Student: The target is dihydroneopterin aldolase, a folate pathway enzyme, from Hyphomicrobiaceae.

Its sequence: MATTYSLQNILAHDASDARQRPYDRVLVRDLVLPAHIGIWSEEKGIEQRVRFTVELSVLPGAHRPGDLSSVVSYDFIIDGIREAVAAGHVLLTETLAERVAEHCLSHRRAMEVRVVVEKLDRVPGASLGCEIIRFRPHQP

The starting 88-residue minibinder: SMEKLRKLLSPKLMEAFKKLLERVNDATKKDLKEGKTAEELYQIVDKYGGAAVYNLIMNVDPELYSDEVFEAAYSELRKQVDETIKSN

Computed backbone of the complex, before any changes:
């Protein structure tokens, strides 16, 4: 009986039920930071306002009084955003989004992340950027 | 450790968890024979193991769910896979 199933089949079967269960979402919405970003020469050497929205889906904590060690904190997300911005000039909003997603998904309770990154200063009256949705990494 | 889990889990949850570990052990051996690397197997545990442990607790004895119970069970699952890999 057990010889008919792979490790992935056993664990993924049990994990698939988690999609049908409520789980928590930790939110950071509309965090605006100055960043060095863009491919154009006039964008080099200047800071632009970049807006980040992150929705991180996590396995629930117990939410018991006095048990703070289990909570996936929005500070964890904010730290990842600040690190992505601090790493120097990036060419594309997609690069910032991928860095933030990778950071967020490094948490053992993380299941899925949605990251929106928008440049606010490039075109007056418009916000320009990308949205990505990522799941826990697959095997290389 | 199993000793820690025996203090944390109800008898029915412990029985269910032991059955999961038996299936995991057998599947890990099969995957090794079929050519999966140790690294591939660790990545499978990393990807699916947390949700599998969560669902086991919530399906069998949800009142026992706590971060301590979750972390102990996940750690033991990963340890079992590691021990099976090293012994085969």

Which site are we looking at?

Tutor: It spans a short helix near the target's N-terminus, neighbouring loops and strands, and the C-terminal tail. The starting binder has no reliable placement there. Nothing here is measured in a lab: every structure and every verdict on an edit comes from computational prediction.

Student: Round 1 edits the binder with K47E, A52R and Y65H. What happens?

Tutor: It is a comparable predicted binder, so the start remains the current lead. Two edits alter charge on helix 3 and one changes a loop, but neither design docks convincingly.

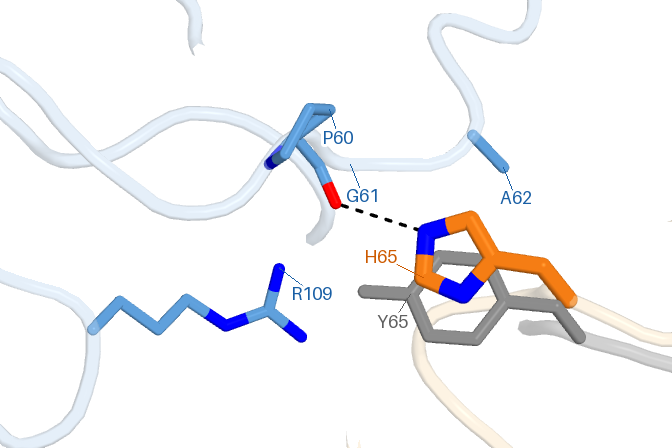
Y65H near target P60, G61, A62 and R109, with the old side chain gray, the new one orange and target residues blue. The close-ups each come from a single predicted structure, whose polar contacts are dashed; the description keeps to bonds found in a majority of the models.

Student: Round 2 tries E40L, A51L and Y65G.

Tutor: This is a poorer predicted binder. Helix 3 gains two hydrophobic side chains and the loop loses a ring, but without a trustworthy pose, contacts cannot explain the drop.

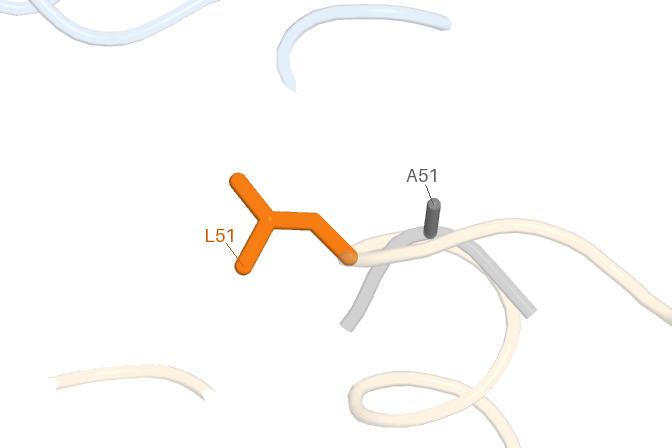
A51L, with no target residue near enough to draw.

Student: What about K30W, D31Y and Y48L in round 3?

Tutor: Again we get a poorer predicted binder. Aromatics replace two charges on helix 2, and leucine replaces a helix 3 tyrosine. Placement stays uncertain, as does the cause.

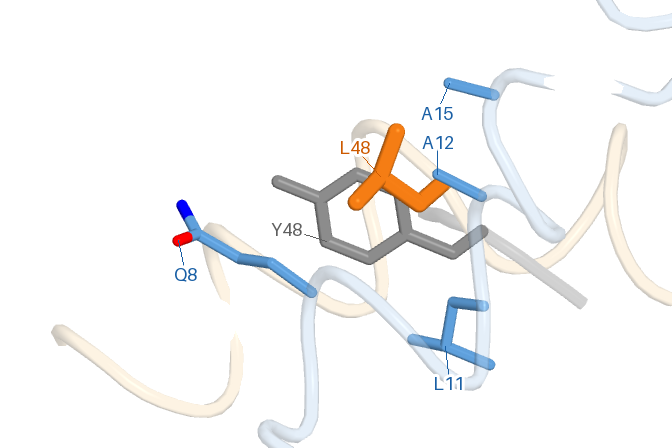
Y48L beside target Q8, L11, A12 and A15.

Student: Round 4 brings A51G, A52H and R78K.

Tutor: They give a far better predicted binder, which becomes the current lead. A defined pose appears. On helix 3, the G51 backbone hydrogen-bonds to target Y23, while H52 rests against target L11 and hydrogen-bonds to the backbone of I10 and L11. On helix 4, K78 lies against target H138 and bonds to its backbone. Histidine offers a flat ring and polar nitrogens, both missing from alanine, though the three edits share the credit.

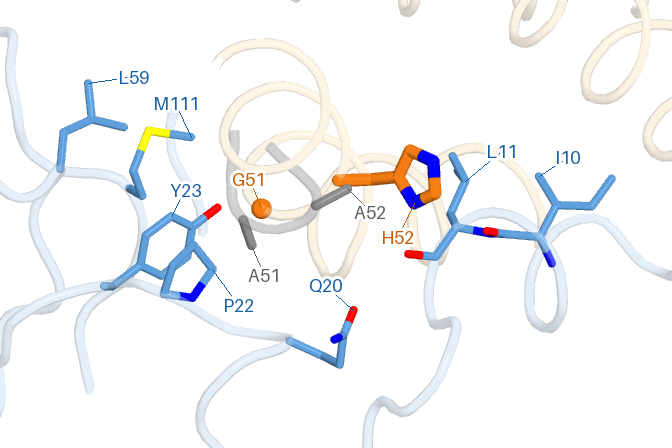
A51G and A52H among target I10, L11, Q20, P22 and Y23.

Student: How do E22K and H52A fare in round 5?

Tutor: The result is a far poorer predicted binder. Alanine still touches target L11 and also meets D14, but cannot make histidine's hydrogen bonds. Binder position 22 has no lasting contact either way, so losing H52 is the likelier cause, although the charge reversal could contribute.

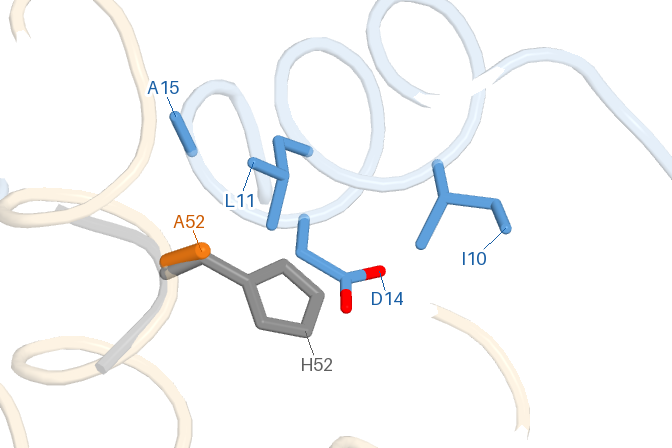
H52A beside target I10, L11, D14 and A15.

Student: Round 6 changes helix 4 with F70Y, Y74L and K78N.

Tutor: That makes a far poorer predicted binder, with no dependable pose. In the current lead, F70 sits against target L59 and M111, Y74 against M111, and K78 against H138. An added hydroxyl may suit that hydrophobic patch badly, and the shorter replacements may not reach their partners.

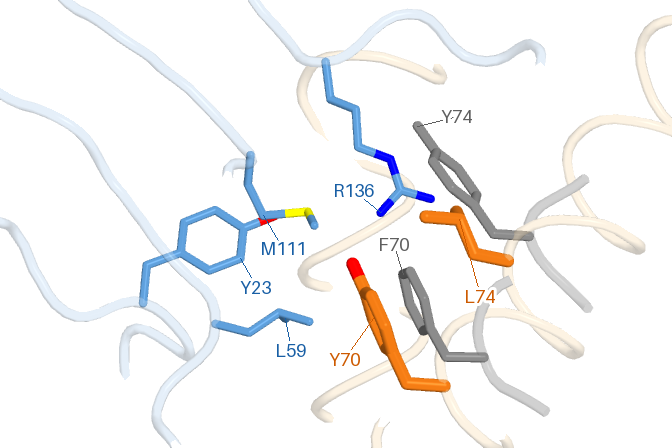
F70Y and Y74L near target Y23, L59, M111 and R136.

Student: And round 7, with A73M and Y74L?

Tutor: It too is a far poorer predicted binder, and its placement becomes uncertain. Binder A73 has no regular partner, whereas Y74 covers target M111. Both variants carrying Y74L lose the pose, suggesting the ring matters, though that edit never appears alone.

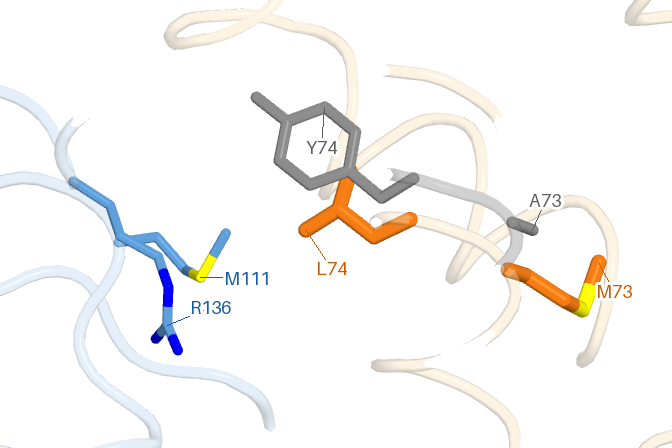
Y74L and A73M near target M111 and R136.

Student: Round 8 combines K47W, G50L and D67Q.

Tutor: This variant is a far poorer predicted binder, and it sits differently. Binder K47 gives up target F135 and a backbone hydrogen bond to R21, with tryptophan lying against S106 and the tail instead. Position 50 goes from grazing target Y23 and M111 to grazing L59, R108 and R109. Neutral Q67 meets target G61 in place of aspartate's salt bridges to R108 and R109. Added bulk and lost charge could both be responsible.

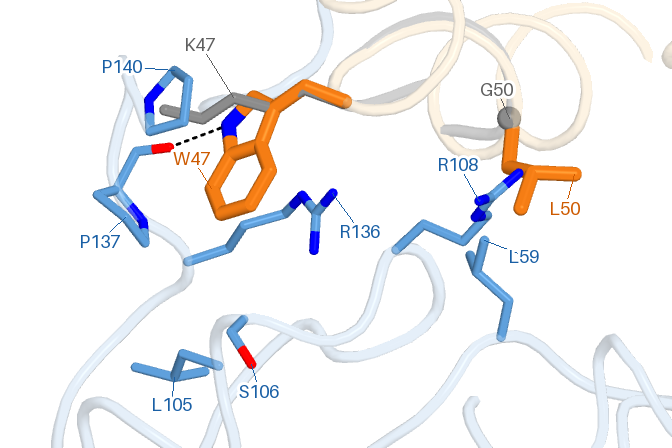
K47W and G50L with target L59, S106, R108, R136, P137 and P140.

Student: What do Y48N, G51Y and H52A do in round 9?

Tutor: They yield a far poorer predicted binder. Binder Y48 spans target Q8, L11, A12 and A15, while asparagine reaches only L11. Y51 lies along target R21, P22 and Y23, but the backbone bond to Y23 goes, as do the H52 bonds. The new ring apparently cannot make up for these losses.

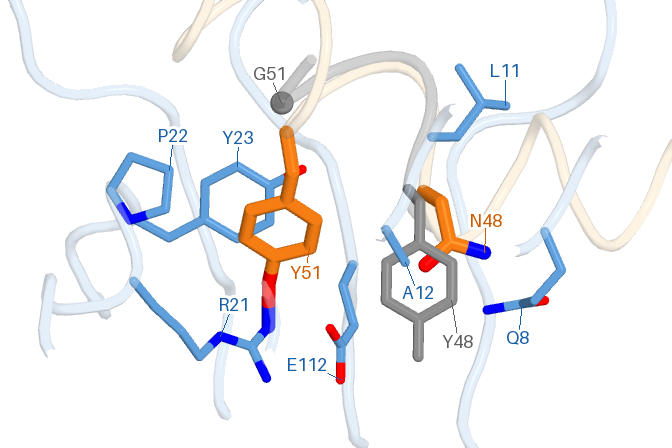
G51Y and Y48N among target Q8, L11, A12, R21, P22 and Y23.

Student: Round 10 has A27G and F70V.

Tutor: Together they make a far poorer predicted binder that no longer docks reliably. Glycine removes the helix 2 methyl group touching target S6 and L7, and valine removes the ring against L59 and M111. Both also favor helices less, so packing or folding could suffer.

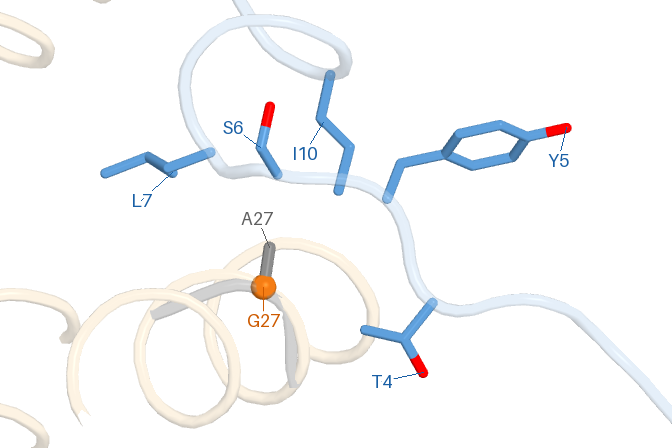
A27G beside target T4, Y5, S6, L7 and I10.

Student: Round 11 tries T28V, I44L and K47L.

Tutor: Here is a far poorer predicted binder, without a settled pose. In the current lead, T28 only brushes target L7, I44 fits against L7 and Q8, and K47 meets R21 and F135. Leucine changes the branching at 44 and removes the charge at 47, but this round cannot separate the three effects.

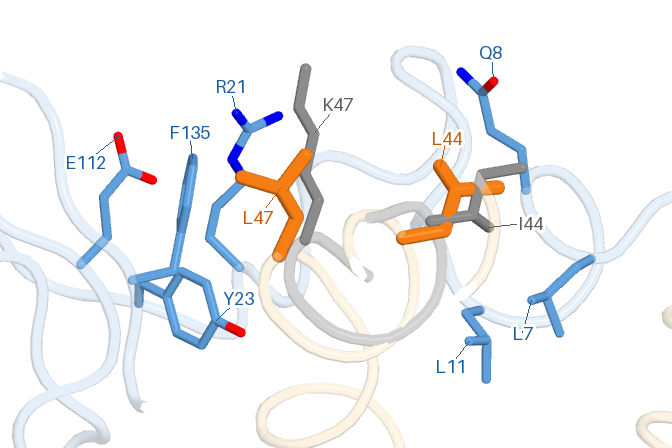
I44L and K47L with target L7, Q8, L11, R21, Y23 and F135.

Student: What comes of T28V and G51A in round 12?

Tutor: A better predicted binder, and both edits carry into the current lead. Valine swaps threonine's hydroxyl for a methyl and now nestles against hydrophobic target L7. A51 keeps the backbone bond to target Y23 and adds contact with P22, while binder N55 gains a bond to the Q20 backbone. Either edit may help. In hindsight, glycine is not essential at 51, and the leucines look the likelier problem in round 11.

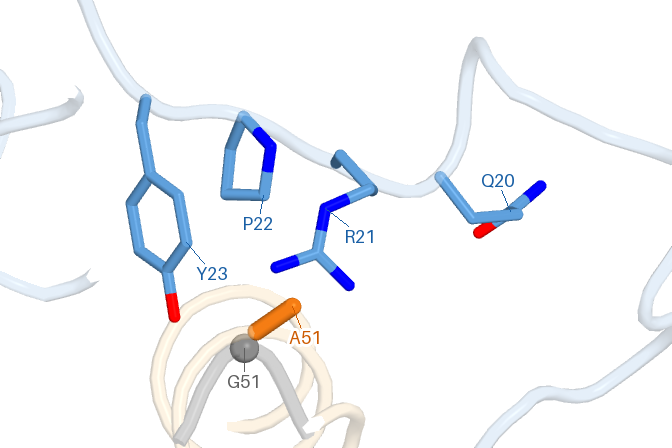
G51A beside target Q20, R21, P22 and Y23.

Student: Round 13 introduces Y42N, K47L and Y48I.

Tutor: This one is a far poorer predicted binder, with no credible pose. It replaces the Y42 ring against target H138, the K47 chain against F135, and the Y48 ring across Q8, L11 and A12. The shorter side chains probably cover those surfaces less well.

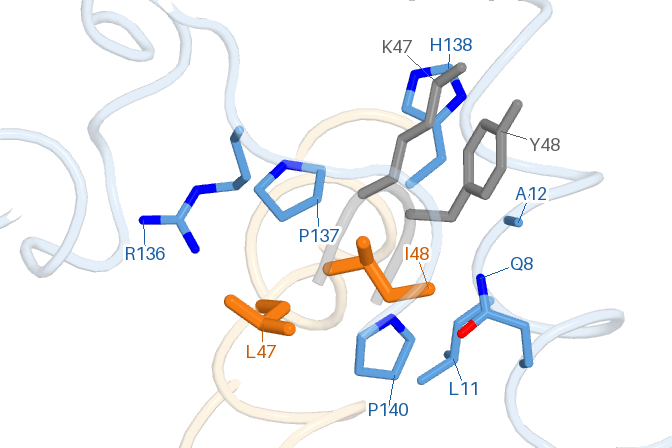
Y48I and K47L with target Q8, L11, A12, R136, P137 and H138.

Student: How about V45L, K47R and F70Q in round 14?

Tutor: They produce a far poorer predicted binder. R47 keeps target F135 and gains a salt bridge to E112 and a backbone bond to Y23, yet binder A51, Y54 and N55 lose contacts with the target's Q20 to Y23 stretch. Polar Q70 retains target L59 but loses M111, and position 45 remains marginal. A new salt bridge does not guarantee a gain overall.

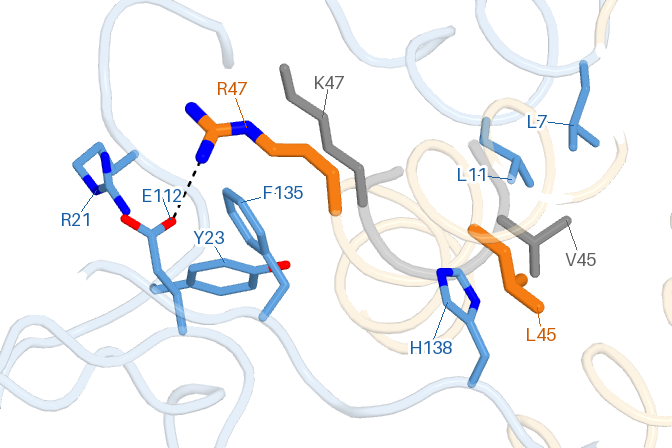
K47R and V45L with target L7, L11, R21, Y23, E112 and F135.

Student: Round 15 makes K30N, L64N and K79E.

Tutor: The outcome is a better predicted binder, and the current lead takes all three. Position 30 loses its contact with target T4, and 64 and 79 have no consistent partner before or after, so contacts do not explain the gain. A more negative binder might suit this arginine-rich site, but that is conjecture.

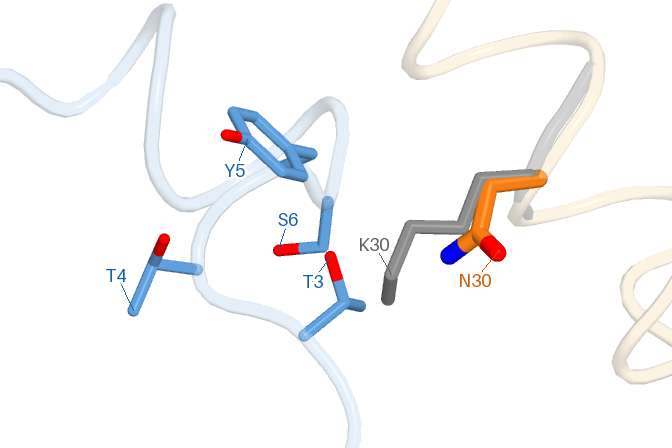
K30N near target T3, T4, Y5 and S6.

Student: Round 16 tests G50P, D67E and E71Q.

Tutor: It is a far poorer predicted binder, whose position is no longer clear. Proline may distort helix 3 where glycine skims target Y23 and M111. D67E lengthens the acid paired with target R108 and R109, and E71Q removes the charge paired with R136. Any of these could matter.

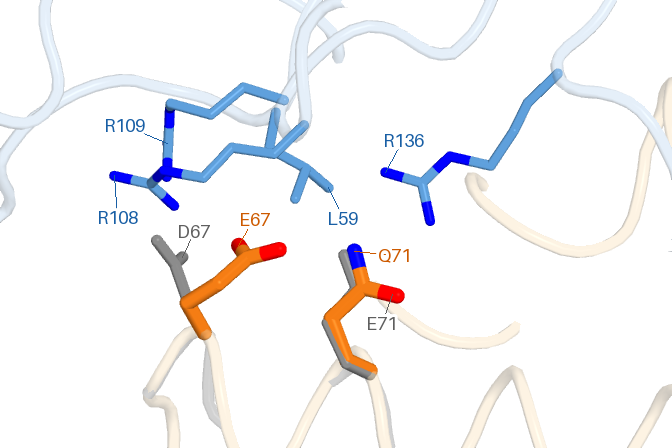
D67E and E71Q near target L59, R108, R109 and R136.

Student: And Y42L with Y65H in round 17?

Tutor: That pair gives a far poorer predicted binder in a shifted pose. Position 42 loses target H138, and 65 moves from a faint touch on L59 to contact with A62. Binder D46 and K47 lose partners too, and binder D67 ends up near the target's own D67, a like charge. The Y42 ring may help hold the tail.

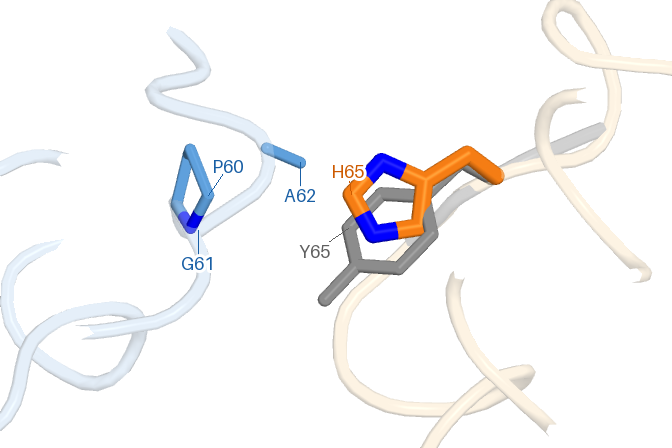
Y65H beside target P60, G61 and A62.

Student: Round 18 uses N30S, I44S and G50I.

Tutor: Once more, a far poorer predicted binder sits in an altered pose. S30 touches target T4, and S44 still meets L7 and Q8, with less hydrophobic surface than isoleucine. I50 lies against target R108 and R136, while binder Y42 and D46 lose H138. As with leucine earlier, bulk at 50 may push the helix out of place.

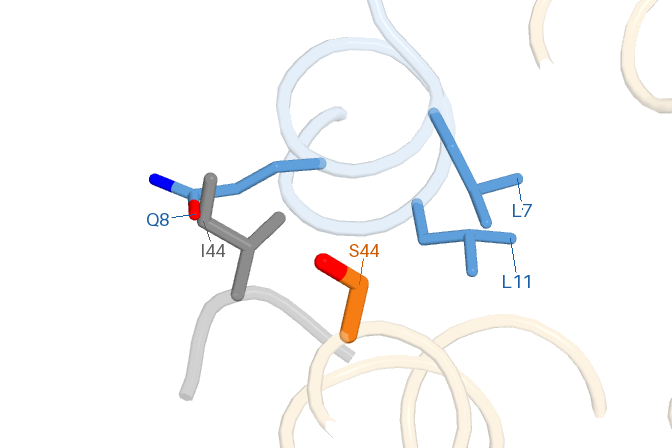
I44S beside target L7, Q8 and L11.

Student: What happens with N55S, K78R and N88Q in round 19?

Tutor: We get a far poorer predicted binder. The N55 amide bonds to the backbone of target R19 and Q20 and rests on P22, whereas the shorter serine just grazes P22. R78 still touches target H138, but binder Y42 and D46 lose it. Position 88 stays clear of the target. The lost hydrogen bonds are a plausible cause, though K78R may contribute.

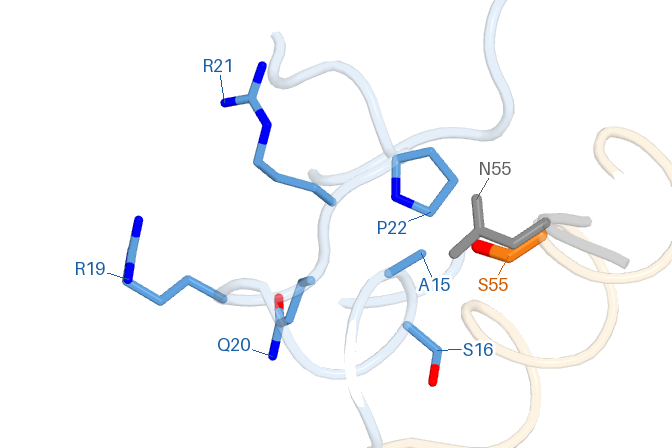
N55S among target A15, S16, R19, Q20, R21 and P22.

Student: Which design is best overall?

Tutor: The one from round 15, a far better predicted binder than the start, with a confidently modelled interface. It carries T28V, K30N, A52H, L64N, R78K and K79E, with position 51 back at alanine.

Its sequence: SMEKLRKLLSPKLMEAFKKLLERVNDAVKNDLKEGKTAEELYQIVDKYGGAHVYNLIMNVDPENYSDEVFEAAYSELKEQVDETIKSN

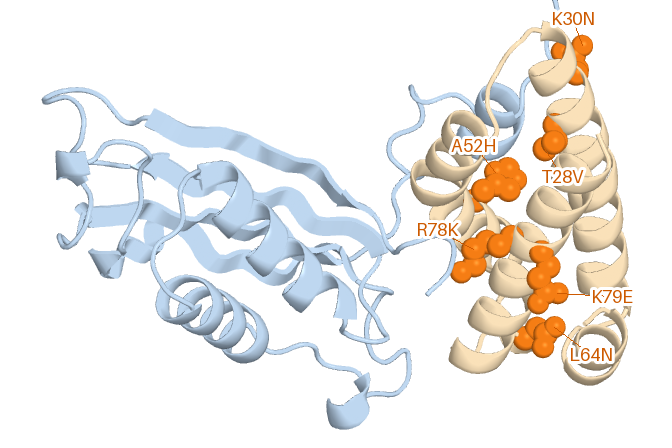
The final complex, with the target pale blue, the binder pale orange and side chains that differ from the start as orange spheres.

Student: So what does this target want from a binder?

Tutor: The edits come in groups, so single-position preferences are inferences. The predictions favor hydrophobic binder residues V24, A27, V28, L41 and I44 around target L7, with Y48 covering that same helix and H52 bonding to its backbone. Along the target's R19 to Y23 loop, they favor K47, a small residue at 51, the Y54 ring and the N55 amide.

They also favor binder aromatics F70 and Y74 over target M111, acids D67 and E71 facing R108, R109 and R136, and Y42, D46 and K78 around H138. They argue against bulk or proline at binder position 50, replacing K47, shrinking the interface rings, and removing the acids or hydrogen-bonding side chains that meet the target.